A nanobody against ferrous iron transport protein A

The starting design is a nanobody that lays its CDR3 loop along an exposed strand of ferrous iron transport protein A from Eubacteriales, with framework residues alongside and CDR1 and CDR2 reaching a neighbouring strand. All structures and changes in binding described here come from a computer model that judges predicted interfaces, and none has been measured.

Target sequence: MELGLDAMAPGQRGRIATLVGSGPMARRLGDLGFVQGTGITCLYRSPAGDPTAYGIRGTVIALRKQDAARVRVRL

Starting nanobody: QVQLQESGGGLVQPGGSLRLSCAASGSISSIILRGWYRQVPGKERELVATISTSGRPNFADSARGRFTISRGNAKNTVYLQMNNLKPEDTAVYYCWSVSSSGIAGATWGQGTQVTVSS

Co-folded model of the target and the binder:
Amino acid sequence: MELGLDAMAPGQRGRIATLVGSGPMARRLGDLGFVQGTGITCLYRSPAGDPTAYGIRGTVIALRKQDAARVRVRL
Amino acid sequence: QVQLQESGGGLVQPGGSLRLSCAASGSISSIILRGWYRQVPGKERELVATISTSGRPNFADSARGRFTISRGNAKNTVYLQMNNLKPEDTAVYYCWSVSSSGIAGATWGQGTQVTVSS
């Protein structure tokens, strides 16, 4: 099952399928490890619904929905 | 800026207990999630536990049932209570926090050594 990272719920685990788009933000996300095959866990969504914290490559990254939507994950 | 200071590590025998503390200072109101990672030398860091701003905990499978995580009354300190410790729990434990601004990577403490050995 494949979905946008922004739709991943806290507690779910998956692997990065693709990173959509190009430009500086896409490059930065790729540099942070949002590349095919990398394991990712959704850890926590803020009560306001944004941002969401993810565990990736031994660290924690918070992303806003618009940035997380650039990332496809396979559960 | 957030600054984190860990304490409470040490040497303990198998089956023993330790309590780690992580004091936060600075812009702590911006923090959305806190937790602990650990690292065995030569291996990747692994998640141990998280705690939300409302105090809701979560645990990695290796920690569930043996560890608890809590916040102090003033809420600037997070505690990791580790019970029934095993040699496999030997690692450097890092507390971390992540804040709400932009694409935000975690702020990390300097780490505290936990050694479980007979």

Residues are numbered sequentially along each chain, not by an antibody scheme. In CDR3, Ala104 and Ala106 form backbone-to-backbone hydrogen bonds with the target's Ala62 and Val60, much as adjacent strands do in a sheet. The binder's Ile103 nestles among the target's Met25, Arg28, Leu29, Leu63 and Asp67, while its Ser100 meets the target's Pro51 and Arg64.

The binder's Tyr37, Arg45, Trp96, Val98 and Trp108 together cover the target from Gly58 to Ala62. Off to one side, Leu33 of CDR1 and Ser52 of CDR2 rest against the target's Tyr44. Each mutant is compared with the template, meaning the best design so far, which at first is this starting sequence.

The first mutant, L33S, brings a large predicted loss. The binder's Leu33 in CDR1 lies against the ring of the target's Tyr44, and with serine in its place the model cannot settle on a reliable arrangement of the two proteins. Serine is short and polar, so it probably leaves bare an aromatic surface that leucine covers.

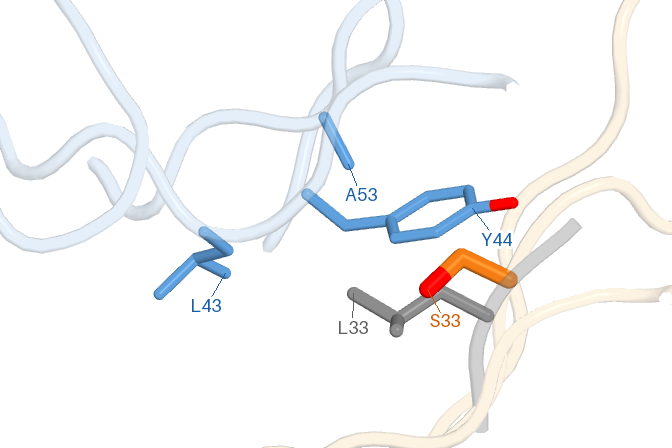
L33S beside the target's Leu43, Tyr44 and Ala53, with the old side chain in gray, the new one in orange and target residues in blue. In every panel, a dashed line is a polar contact in that particular model; the discussion ignores those that don't recur across predictions.

With G102A, predicted affinity is essentially unchanged. Gly102 in CDR3 only grazes the target's Ala62 and Arg64, and alanine does the same while also brushing Leu63. There seems to be room for a methyl group but little for it to hold, and the template keeps its glycine.

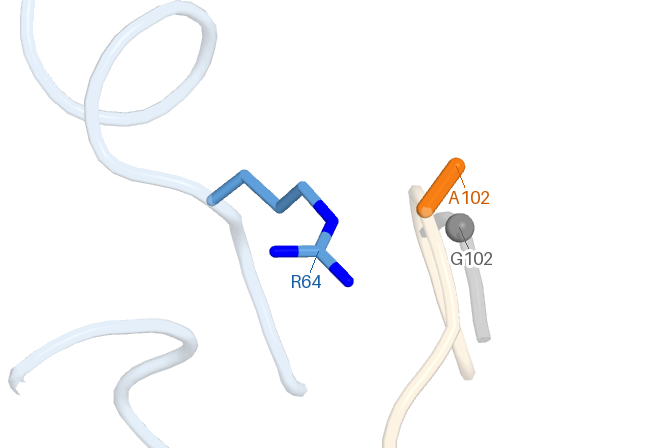
G102A shown with the target's Arg64.

L33H makes the modelled interface deteriorate. Histidine still lies against the target's Tyr44, and the binder's Thr53 gains a hydrogen bond to that tyrosine, but the binder's Val98 loses its contact with the target's Ala62. A flat, polar ring may be a poorer fit here than leucine's branched hydrocarbon, and the new hydrogen bond does not make up the difference.

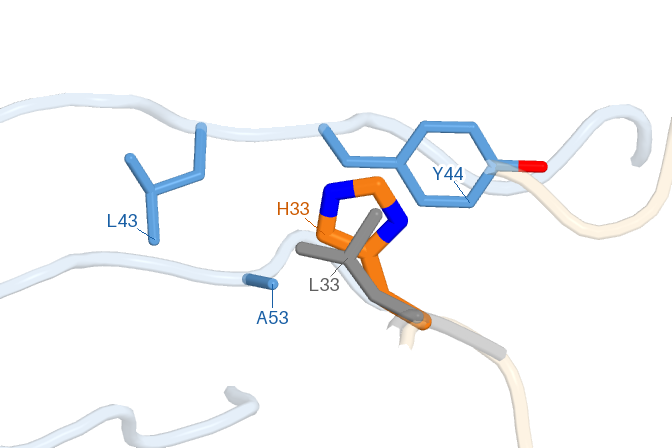
L33H with the target's Leu43, Tyr44 and Ala53.

The L33E mutant is far less likely to bind, by the model. Leucine's contact with the target's Tyr44 gives way to a complex too uncertain to read contacts from. A plausible reason is that glutamate brings a negative charge to a nonpolar contact, where it would have to shed water without a partner to compensate.

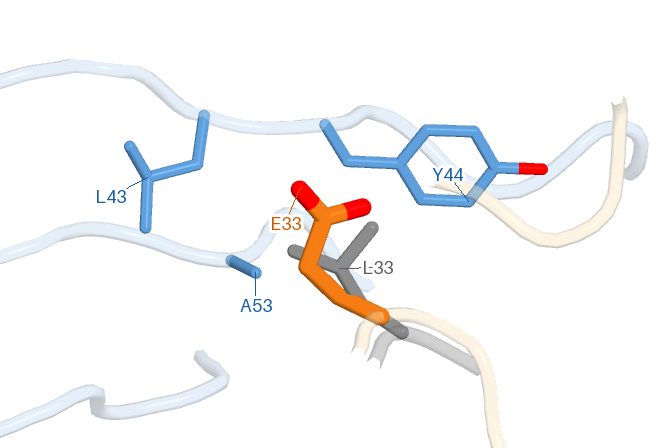
L33E with the target's Leu43, Tyr44 and Ala53.

For W96R, predicted affinity decreases sharply. Trp96 at the base of CDR3 leans on the target's Val60, and the arginine version yields no dependable docking. Valine offers only hydrocarbon, which suits a broad indole ring better than a flexible, charged side chain, so the mutant probably loses part of the cover over this strand.

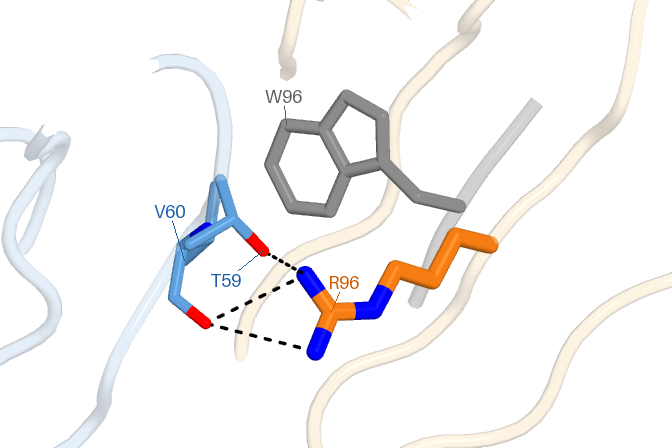
W96R next to the target's Thr59 and Val60.

G105V gives a predicted gain. Gly105 sits between the two CDR3 alanines that pair with the target's strand, and it makes only glancing contact with the target's Val60 and Ile61. Valine reaches the target's Leu32, on the helix beside that strand.

Side chains along a strand point to alternate faces, so position 105 can face the helix while its neighbours keep their backbone hydrogen bonds. The gain probably comes from the new hydrophobic contact, perhaps helped by valine's liking for an extended backbone. Val105 becomes part of the template.

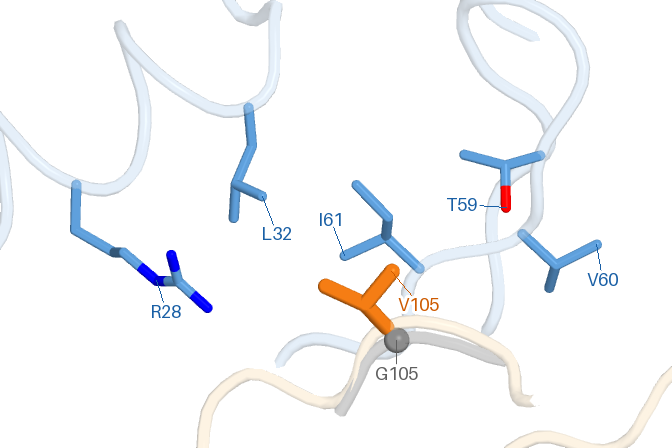
G105V among the target's Arg28, Leu32, Thr59, Val60 and Ile61.

S54E leaves the modelled interface about as good as before. Ser54 in CDR2 has no lasting contact with the target, whereas glutamate hydrogen bonds to the target's Tyr44 and touches Pro47. The binder's Leu33 also reaches the target's Leu43, and the binder's Thr53 bonds to Tyr44. These additions bring no clear benefit, possibly because polar groups at an exposed edge do nearly as well with water, and Ser54 stays.

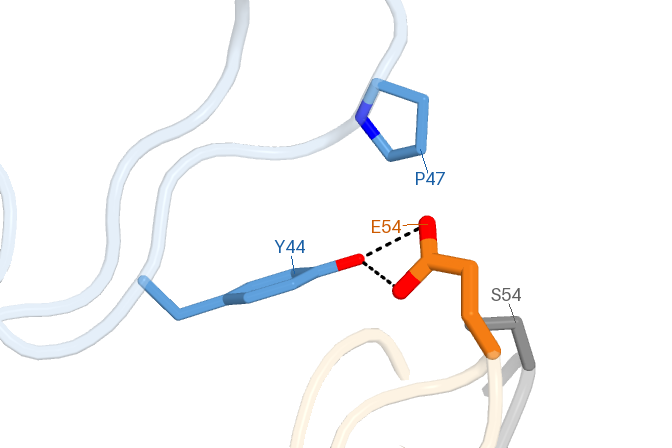
S54E with the target's Tyr44 and Pro47.

With S99G, the modelled interface improves. Ser99 in CDR3 only skims the target's Ala62, and so does glycine, so the contacts do not explain the result. Glycine allows backbone angles that other residues find difficult, and it might help the loop turn between the binder's Val98 and Ser100, but that is conjecture. The template now carries S99G/G105V.

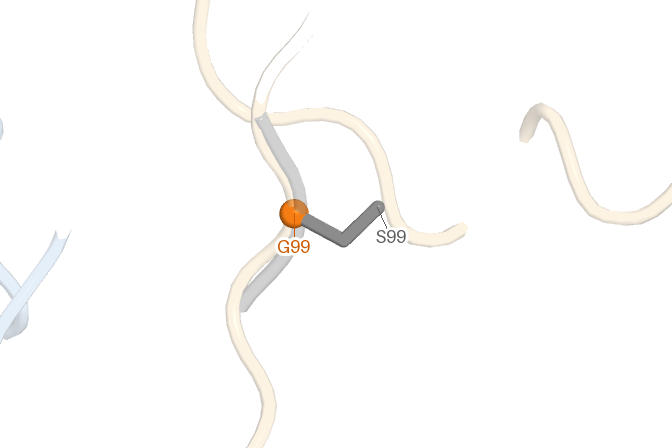
S99G, with no target residue near enough to be drawn.

On this template, L33Y causes a steep predicted loss. Tyrosine keeps leucine's contact with the target's Tyr44, extends to Ser46, Pro51 and Ala53, and hydrogen bonds to the backbone of Ser46 and Pro51. The binder's Ile32, Leu47 and Thr50 also pick up contacts, with the target's Pro51, Leu43 and Tyr44 respectively.

Elsewhere, however, the binder's Tyr37 loses both its contact with the target's Gly58 and its hydrogen bond to the backbone of Thr59, and the binder's Ser100 comes away from Pro51. The larger ring appears to shift the nanobody, buying local contacts at the expense of established ones. A residue can touch more of the target and still fit the whole interface less well.

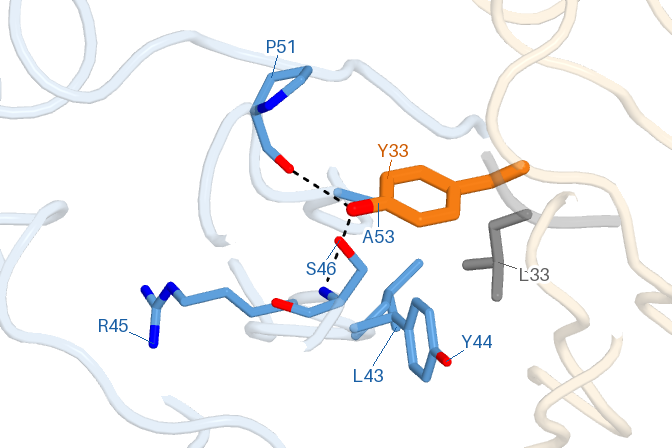
L33Y with the target's Leu43, Tyr44, Arg45, Ser46, Pro51 and Ala53.

S52H makes the design much less likely to bind, by the model. Ser52 in CDR2 sits against the target's Tyr44, and histidine touches the same residue without adding a partner. The contacts alone give no reason for the drop, though a bulky ring may crowd a space that suits a small side chain.

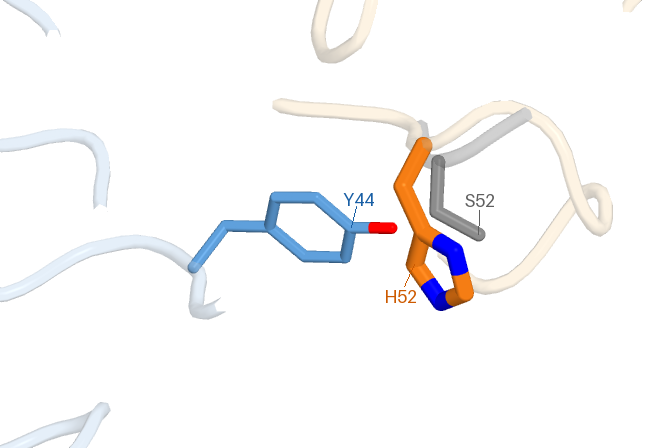
S52H beside the target's Tyr44.

S30N makes no appreciable difference to predicted affinity. Neither serine nor asparagine at this CDR1 position keeps up any contact with the target. One small polar residue presumably serves as well as another in solvent, and the template is unchanged.

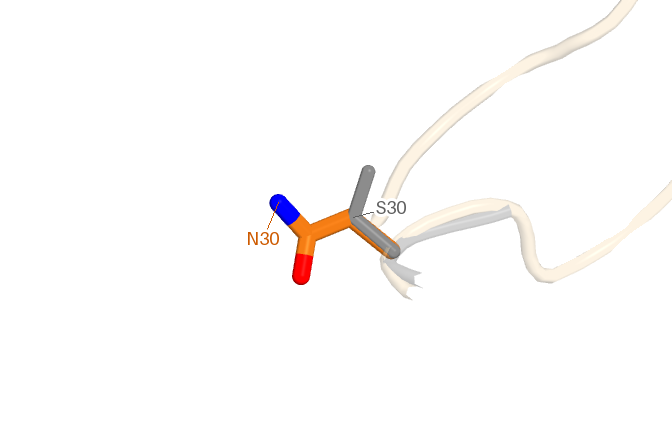
S30N, which has no target residue close enough to show.

With A106K, the modelled interface deteriorates severely. Ala106 in CDR3 both touches the target's Val60 and pairs with its backbone, and with lysine the model finds no convincing placement for the nanobody. Lysine has the same backbone groups, so the likely trouble is its long, charged side chain in a close, nonpolar spot where the two strands must meet.

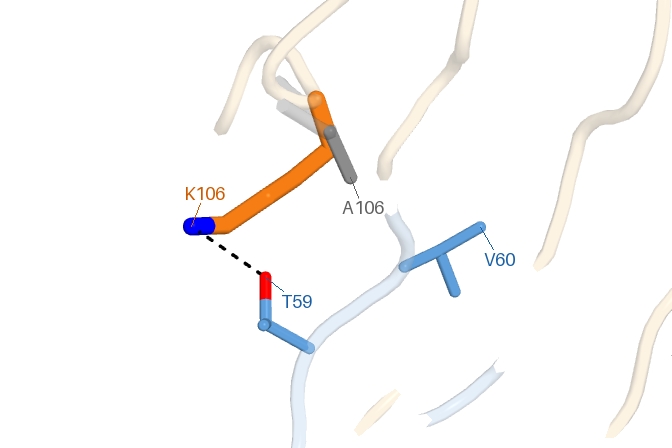
A106K next to the target's Thr59 and Val60.

S100F produces a large predicted loss. Ser100 in CDR3 touches the target's Pro51 and uses its backbone to hydrogen bond with the target's Arg64. Phenylalanine retains the proline contact, but the hydrogen bond disappears. Aromatic rings often sit well on proline, yet making room for this one may pull the loop's backbone out of position.

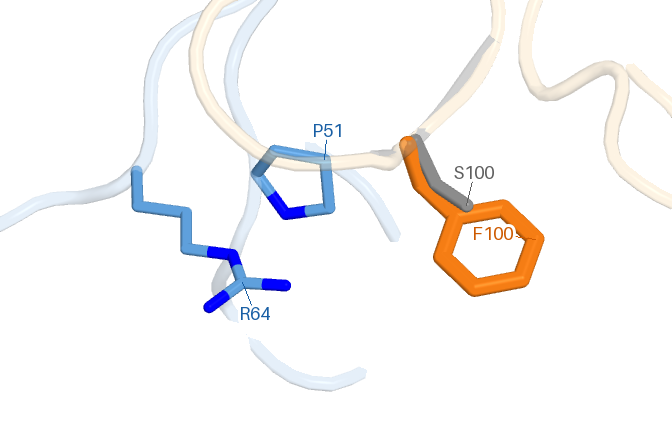
S100F with the target's Pro51 and Arg64.

For L33M, predicted affinity falls a long way. Methionine keeps the contact with the target's Tyr44 and adds Leu43, while the binder's Thr53 gains a hydrogen bond to Tyr44. Nothing in these contacts accounts for the loss. Since methionine is nonpolar and similar in volume to leucine, the result suggests that shape matters as well as hydrophobicity, and that a flexible, unbranched chain is a poor stand-in.

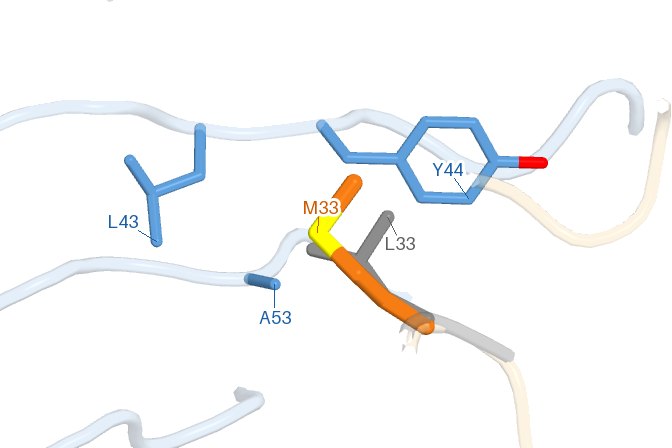
L33M with the target's Leu43, Tyr44 and Ala53.

L33T also leads to a large predicted loss. Threonine still touches the target's Tyr44, and the binder's neighbouring Ile32 now does too. Although threonine is branched, it is shorter and more polar than leucine and probably fills the space less well. Taken together, the substitutions at position 33 point to a need for leucine's particular mix of size, shape and nonpolar surface.

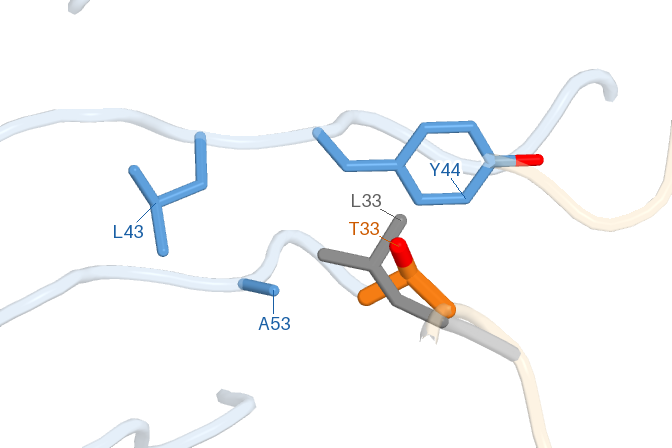
L33T with the target's Leu43, Tyr44 and Ala53.

I32L leaves predicted affinity about where it was. The binder's Ile32 in CDR1 lightly brushes the target's Tyr44, Ser46, Pro51 and Ala62, and leucine settles more firmly against the first three. The closer contact earns no clear gain, perhaps because one hydrocarbon simply replaces another of equal size, so the template keeps isoleucine.

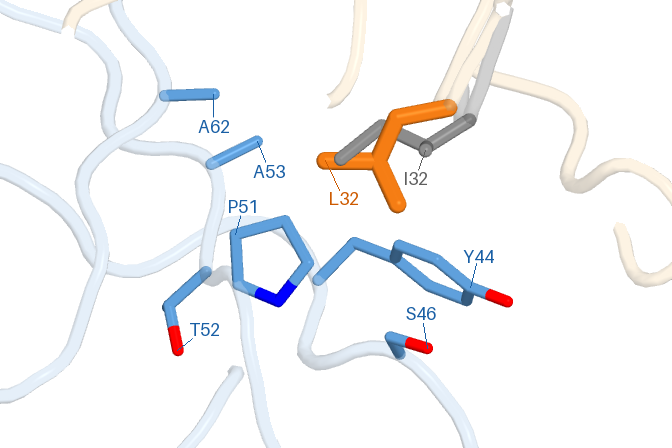
I32L among the target's Tyr44, Ser46, Pro51, Thr52, Ala53 and Ala62.

The best design overall is S99G/G105V. By the model it is far more likely to bind than the starting nanobody, and its interface is predicted with confidence.

Final nanobody: QVQLQESGGGLVQPGGSLRLSCAASGSISSIILRGWYRQVPGKERELVATISTSGRPNFADSARGRFTISRGNAKNTVYLQMNNLKPEDTAVYYCWSVGSSGIAVATWGQGTQVTVSS

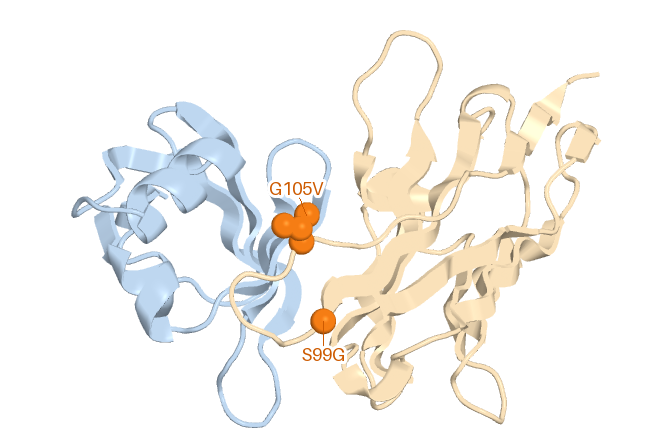
The final complex, with the target in pale blue, the binder in pale orange and the substituted positions, Gly99 and Val105, as orange spheres.

For this target, the predictions favor a CDR3 that pairs backbone to backbone with Val60 and Ala62 and offers hydrophobic side chains to the adjacent helix. On the binder, that means Ala104 and a small Ala106 along the strand, Val105 against the target's Leu32, and Ile103 near the target's Met25, Leu29 and Leu63. Trp96 and Val98 cover the target's Val60, while the binder's Tyr37, Arg45 and Trp108 add hydrogen bonds at the target's Gly58 and Thr59. Of these, only positions 96, 105 and 106 are varied, so the roles of the others rest on modelled contacts alone.

Around the target's Tyr44, the model prefers leucine at binder position 33 to every alternative tried, and a small serine at 52. It also favors glycine at 99 and serine at 100, where the backbone reaches the target's Arg64. The substitutions tried at binder positions 30, 32, 54 and 102 are tolerated without clear benefit. The predictions argue against long, charged side chains beside the target's Val60, bulky rings at binder positions 52 and 100, and new contacts that come at the cost of existing ones.